# Mutating a nanobody against an MGMT family protein

The target is an MGMT family protein from Bacillota: MEPKNPSEPSFAQRVEEALLQVPPGRVVTYGGLALLAGRPRAARAVGMLMARNPYGELLPCHRVVSASGELSSRSFRQEQARRLRAEGVEVVDFHVDLSRYGWDGRSRS

The starting binder is a nanobody, numbered sequentially along its chain: EVQLVESGGGLVQTGDSLRLSCAASGSILSINVVAWFRQAPGKQRELVARVSRSGTIDYADFAKVRFTISRDTAKQTVYLQMSSLRPEDTAVYYCAVSVGGKTYWGQGTQVTVSS

Co-folded model of the target and the binder:
């Protein structure tokens, strides 16, 4: 039997908290969220969490992109693009330049 | 399951302040985020403010200066202090929470700001 501490956050809770830290005008990758949540190799699990019953209105899921900067088709990428553009992110052909807009969990400038 | 009870809405005049409350009860240990949304007639529902479990706050641009979200973790209550109200703030204001991957919505409270 595995002991559990009920006050410890689950992986899903850590992913959601990390996502809530992403500032407006920045994006993070699925792998970046996995790293911030303490499981750097769990990008696919993050993707599954985002797809299952996303907190689309409650969480800034629109700030999550692929490793190449491509917007997700399951997140209604046209709406995702609209939200990102409203935050000052340049979106071209449903793609975001991660060198300009990527967030690494540390930079605020 | 989580139950949300909103209060504090009403009819006020331009320039007035109003404090909305959202009380959460039930299975509250896994609440990750609490938020206020609003929906004006004929418009899409839009985020006003949210606060994470760790205390990170995010505001919509229209709310940044005039509105303050806060929480009382002991009472499991979230507040929206609205100041300098304008007619365009007229809307139904909803409280929402995330628990275990599911979103729960309150019934909404009407805020009407007359000129």

All structures and outcomes below are computed predictions, and none has been measured in an experiment.

## N32P/S98A/G101R

In the binder's CDR1, N32 packs against target Q13 and hydrogen-bonds to E16. In CDR3, S98 and G101 only graze the target, both near its Y55. In this model, the mutations appear to leave binding about as strong as in the starting design, which remains the reference.

The pose shifts. Binder A98 packs against target Y55 and L58, and R101 against P54, while the binder's R53 forms a salt bridge with target E17. Hydrogen bonds to target E16, E17 and Q21 disappear, so gains and losses may cancel.

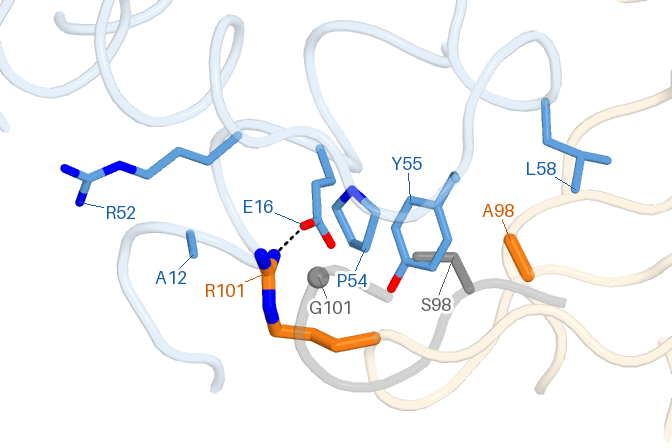
G101R and S98A near target E16, P54, Y55 and L58, with old side chains in gray, new ones in orange and target residues in blue. Here and below, any dashes link polar atoms that lie close in one sampled model; a bond that most other predictions lack is treated as absent in the text.

## V33S/R53Q/G101A

Binder V33, in CDR1, rests on target L20 and L58. Binder R53, in CDR2, lightly touches target Q13 and E17, and G101 lies at the edge of the contact. The predicted effect on target engagement is a large reduction.

No reliable pose emerges. Serine may cover the two leucines poorly, but the three mutations cannot be separated.

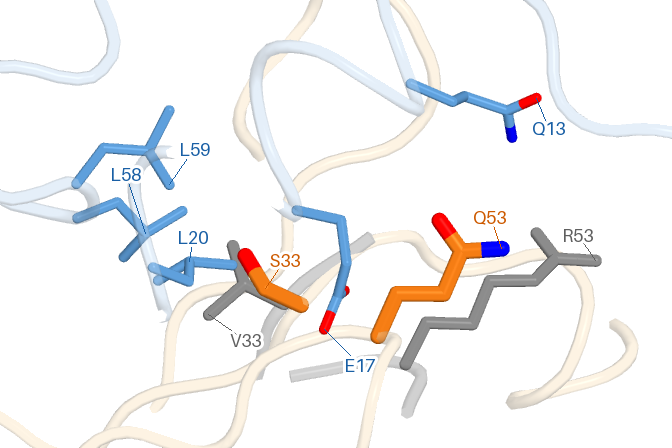
V33S and R53Q overlaid on the reference pose, near target Q13, E17, L20 and L58.

## G101S

This mutant changes only binder G101, which brushes target N53 and Y55. It is expected to bind far less avidly than the reference.

The model cannot place it with confidence, and the slight original contacts do not explain why. Perhaps serine restricts the loop without offering enough new contact in return.

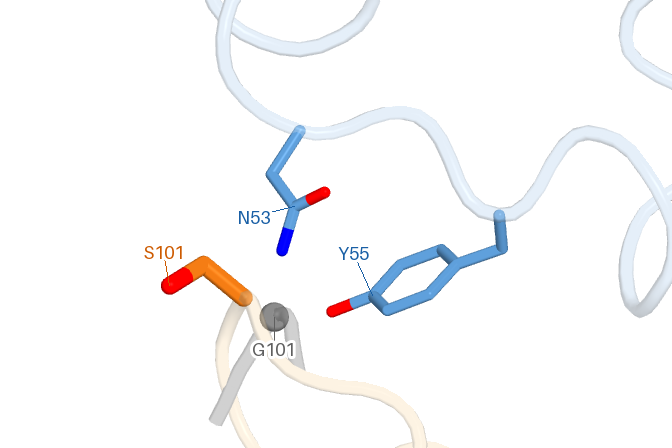
G101S overlaid on the reference pose, beside target N53 and Y55.

## S52E/G101P

Binder S52, in CDR2, hydrogen-bonds to target E17 and packs against L20, while G101 makes only glancing contact. What this pair does to predicted binding is reduce it sharply.

The complex has no dependable pose. Glutamate would bring negative charge close to target E17, and proline would constrain the CDR3 backbone. Either could be responsible.

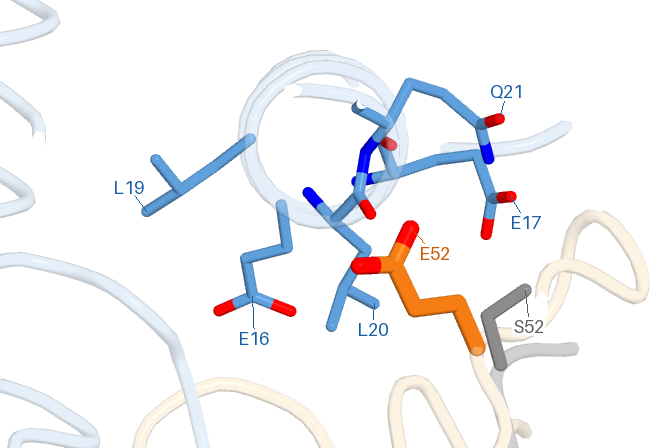
S52E overlaid on the reference pose, near target E16, E17, L20 and Q21.

## S54G/T56I

In CDR2, binder S54 hydrogen-bonds to target E17, and T56 both hydrogen-bonds to and packs against Q21. Predicted binding improves with these mutations, and the mutant becomes the reference.

Binder G54 holds target E17 through its backbone, and I56 packs against L20 as well as Q21. Elsewhere, the backbone of binder I31 bonds to target Q13, and binder R50 no longer sits close to the like charge of target R63, though N32 loses its bond to target E16. Better coverage of the nonpolar L20 is a plausible contribution, but neither mutation is tested alone.

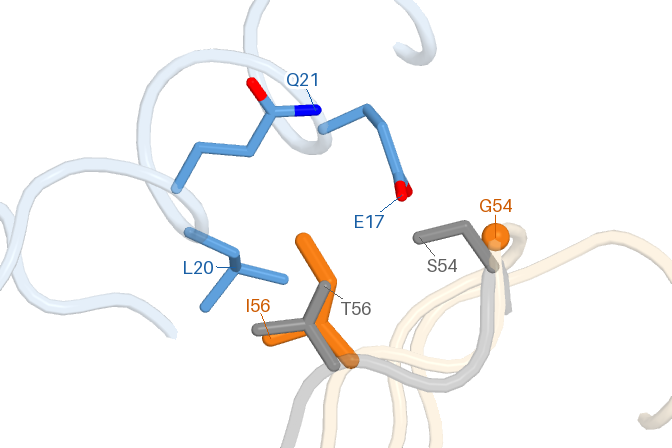
T56I and S54G beside target E17, L20 and Q21.

## I31N/R50F/A96R

Binder I31, in CDR1, makes the backbone bond to target Q13. Binder R50, in CDR2, packs against target L20 and L58 and hydrogen-bonds to the L58 backbone. A96, in CDR3, has no lasting contact. The computed verdict on binding is that it is much worse.

No credible pose is found. Phenylalanine cannot supply arginine's hydrogen bond, and a long charged side chain at position 96 may be hard to accommodate, but the cause is unresolved.

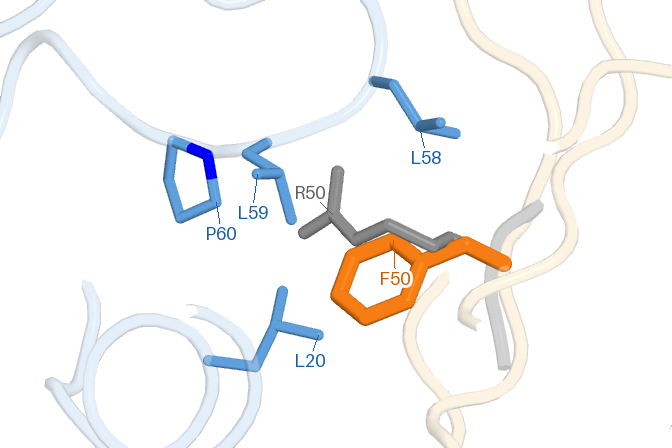
R50F overlaid on the reference pose, near target L20, L58, L59 and P60.

## A96P

Binder A96 lies at the base of CDR3, without a persistent target contact. In this model, proline here appears to leave the binder far worse at binding.

P96 packs against target L58, but binder N32, V33 and R53 lose contacts with target Q13, E16 and E17, respectively. Binder R50 again approaches target R63. Proline lacks a backbone NH and may distort the strand leading into the loop, which would explain such distant losses.

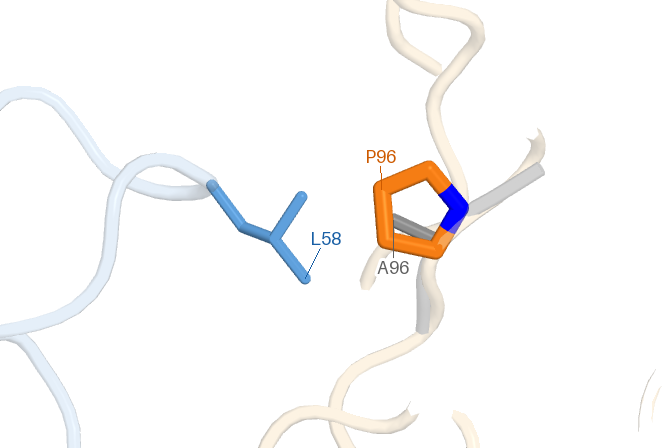
A96P beside target L58, with the old binder overlaid on the new pose.

## S52R/S98K

Binder S52 hydrogen-bonds to target E17, while S98 now hydrogen-bonds to target E16 and packs against L58. The modelled effect of replacing both is much weaker engagement.

The mutant has no trustworthy pose. Positive charges facing two glutamates look attractive, but these long side chains may not fit where the serines do.

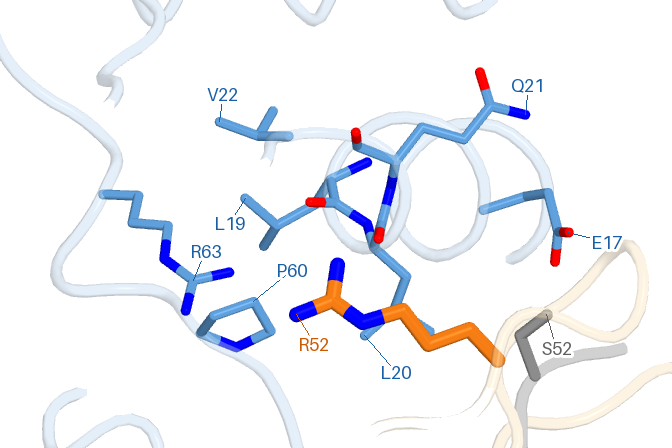
S52R overlaid on the reference pose, near target E17, L20, Q21 and R63.

## N32E/S52G/G101R

In the reference, binder N32 hydrogen-bonds to target Q13 and S52 to E17, while G101 skims target E16 and R52. This mutant is predicted to bind much less avidly.

Its placement is uncertain. Glycine removes the hydroxyl that serves target E17, and glutamate adds negative charge near an acidic helix. G101R appeared earlier in a mutant that held its ground, so its share of the loss is unclear.

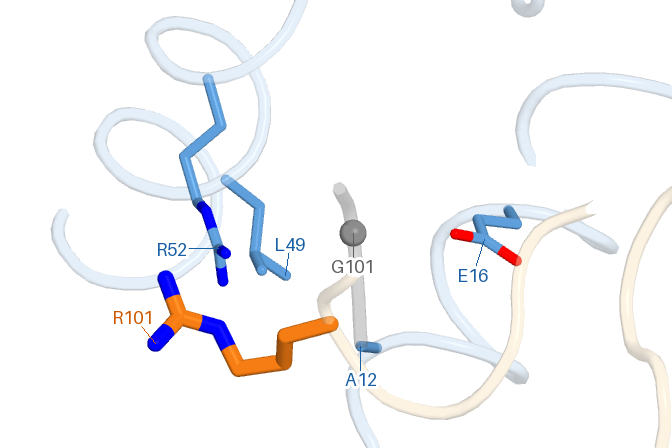
G101R overlaid on the reference pose, near target A12, E16, L49 and R52.

## G101M

Binder G101 has no side chain and only just reaches target E16 and R52. What methionine does to predicted binding is improve it, and this mutant becomes the reference.

M101 packs against target V15, E16, L49, M50 and L59, and its backbone hydrogen-bonds to E16. Binder T103 also gains a bond to target N53. A long, nonpolar side chain seems to fill a hydrophobic pocket that serine, alanine and proline would be too short to occupy and that charged arginine would suit poorly.

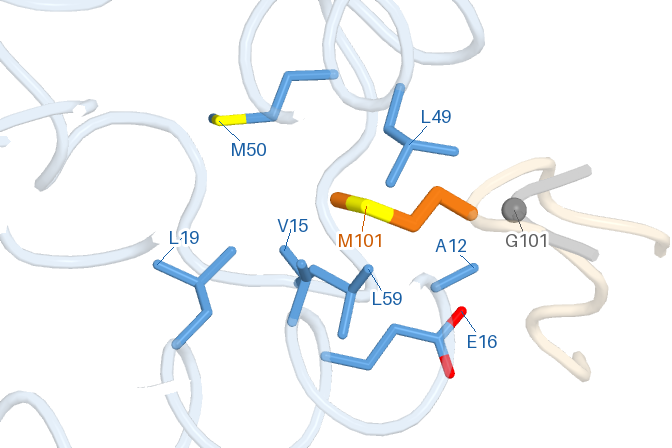
G101M among target V15, E16, L49, M50 and L59.

## R50G/G55N/S98N

Binder R50 lies against target L20 and L58, bonding to the latter's backbone. G55, in CDR2, grazes target E17, and S98 contacts E16 and L58. Predicted binding deteriorates greatly after these mutations.

The model settles on no convincing pose. Removing the R50 side chain sacrifices both packing and a hydrogen bond, a likely cost, although either asparagine may also contribute.

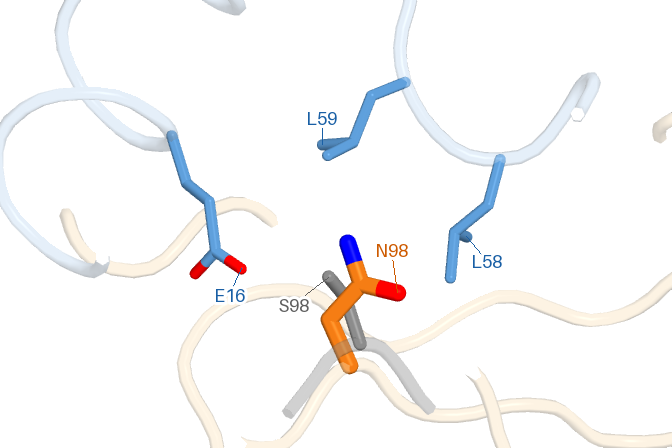
S98N overlaid on the reference pose, near target E16, L58 and L59.

## G54E/S98L

The backbone of binder G54 bonds to target E17, and S98 bonds to E16 while touching L58. The modelled verdict is that binding worsens.

Binder E54 packs against target E17, and L98 against E16, L58 and L59, but both hydrogen bonds are gone. Binder V33 and R50 also lose some packing. The new nonpolar contacts apparently fail to offset these losses, and setting one glutamate against another may add repulsion.

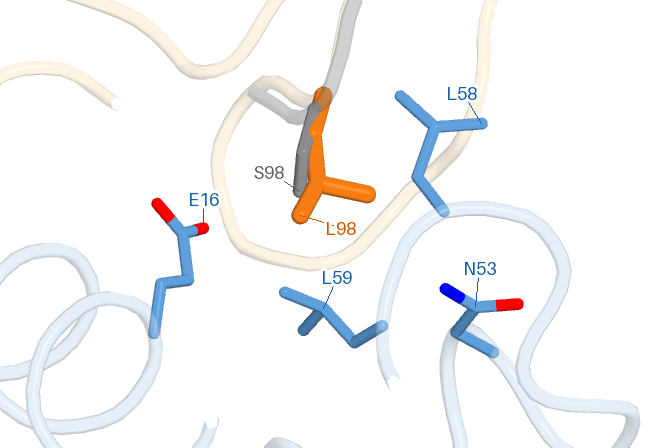
S98L beside target E16, N53, L58 and L59.

## V33T

Binder V33 now packs against target E16, L20, L58 and L59. In this model, threonine appears to leave the binder no better or worse at binding, and the reference keeps valine.

T33 retains the packing on target L20 and L58, gives up L59 and hydrogen-bonds to E16. Threonine has nearly the shape of valine, so this looks like an even trade of nonpolar for polar contact.

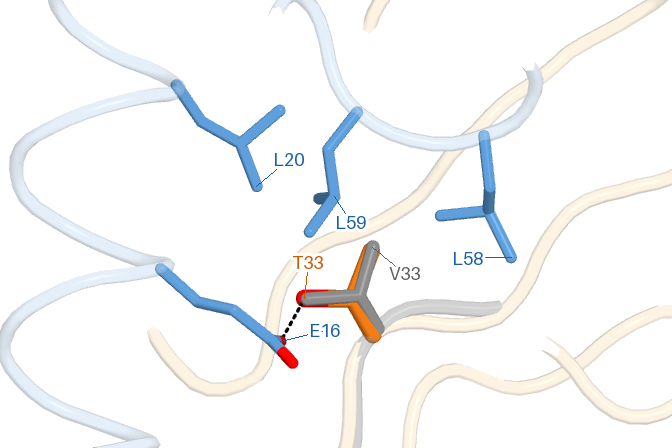
V33T beside target E16, L20, L58 and L59.

## G54R/V97F

Binder G54 supplies its backbone bond to target E17, and V97, in CDR3, scarcely touches L58. The predicted effect of this pair is a steep fall in engagement.

Binder R54 only brushes target E17 and Q21, forming no salt bridge, and F97 adds no real packing. CDR1 rearranges its bonds to target Q13, and V33 loses contact with target E16 and L59. Both glutamate and arginine mutants at position 54 lack the backbone bond, suggesting that a large residue fits this turn poorly, though neither is tested alone.

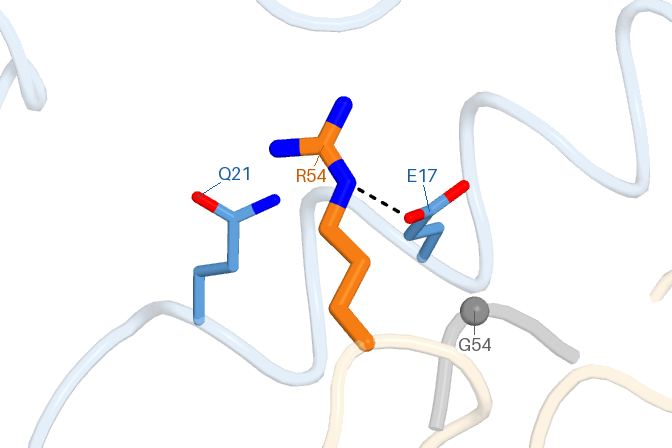
G54R beside target E17 and Q21.

## V33L/G100R/M101G

Binder V33 sits against target E16 and the neighboring leucines. In CDR3, the backbone of G100 bonds to target R52, and M101 fills the hydrophobic pocket. The mutant is expected to bind far less avidly than the reference.

Binder L33 keeps the leucine contacts, but R100 hardly touches target R52, and G101 offers only a backbone bond to target N53. Emptying the pocket probably matters, since glycine was the poorer residue in the earlier direct comparison. Bringing two arginines together may add to the cost.

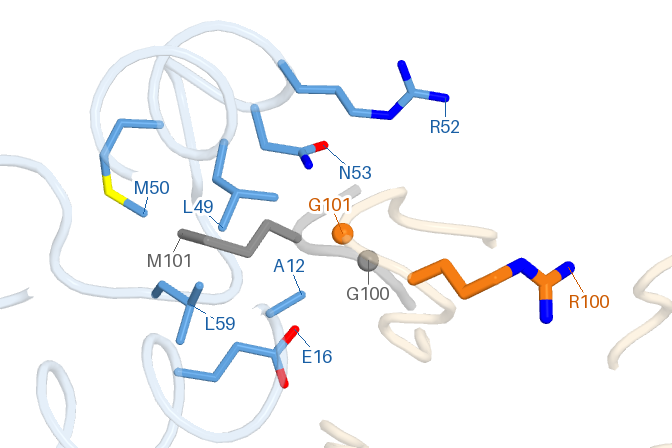
M101G and G100R near target E16, L49, M50, R52, N53 and L59.

## S52I/I56F/A96S

Binder S52 bonds to target E17, I56 packs against L20, and A96 just reaches L58. What these mutations do to computed binding is weaken it severely.

Binder I52 touches target L20 but cannot hydrogen-bond through its side chain, F56 finds no stable contact, and S96 changes little. Binder I31, V33 and R50 lose contacts too. Larger hydrophobic residues in CDR2 may disturb the fit along the target helix.

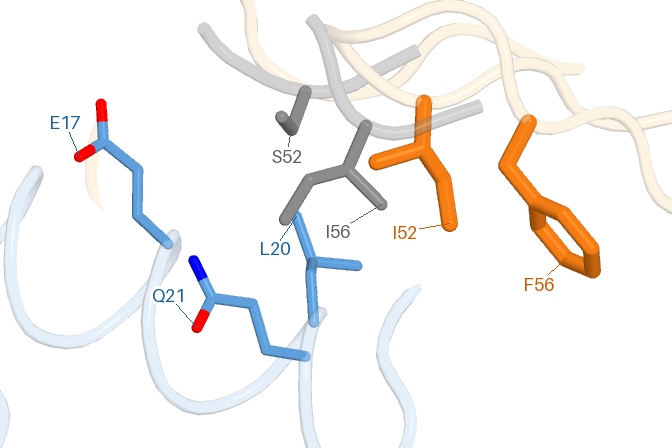
S52I and I56F near target E17, L20 and Q21.

## I31Q/V33T/M101F

Binder I31 bonds to target Q13 through its backbone, V33 packs against E16 and the leucines, and M101 occupies the pocket. Predicted binding improves, and this mutant becomes the reference.

Binder Q31 keeps the backbone bond, and T33 bonds to target E16 through both backbone and side chain. F101 lacks methionine's backbone bond to E16, but retains its packing and also reaches target L19. Binder A35 gains contact with target L58. Fuller occupation of the pocket is a plausible reason, since V33T alone was about neutral, but the three mutations may act together.

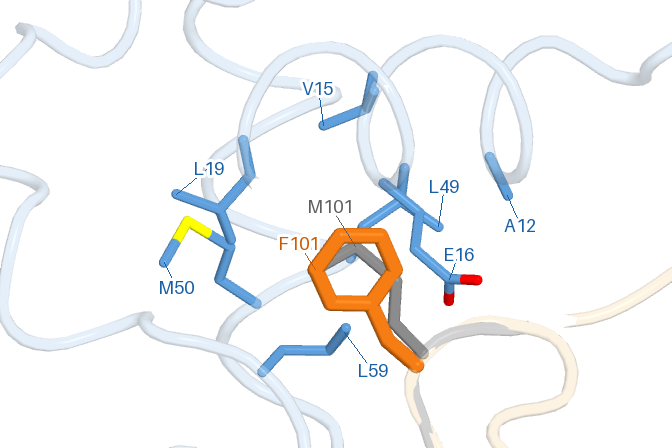
M101F among target V15, E16, L19, L49, M50 and L59.

## What the target asks of a binder

The best design carries I31Q/V33T/S54G/T56I/G101F and is predicted to bind far better than the starting nanobody.

Its sequence is: EVQLVESGGGLVQTGDSLRLSCAASGSILSQNTVAWFRQAPGKQRELVARVSRGGIIDYADFAKVRFTISRDTAKQTVYLQMSSLRPEDTAVYYCAVSVGFKTYWGQGTQVTVSS

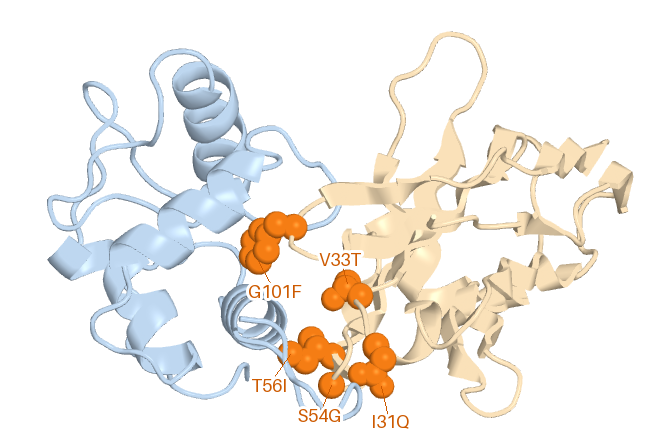
The final complex, with the target in pale blue, the binder in pale orange and side chains that differ from the start as orange spheres.

The predictions favor a large nonpolar residue, methionine or phenylalanine, at binder position 101, in the pocket lined by target V15, L19, L49, M50 and L59. Target L20 and L58 form a second nonpolar surface, covered by valine or threonine at binder position 33, together with A35, F37, R50 and I56.

Along the target's acidic helix, the favored partners are small and uncharged: binder T33 and S98 for target E16, and S52 and the G54 backbone for E17. Binder backbone at positions 31 and 100 bonds to target Q13 and R52, respectively. The salt bridges lie elsewhere, joining framework R45 to target E57 and binder D58 to target R108.

The clearest changes to avoid, each seen alone, are proline at binder position 96 and serine at 101. Mutants that replace binder R50 or S52, or put long or charged side chains at 54 or 98, also fare poorly in the predictions, although always in combination with other mutations.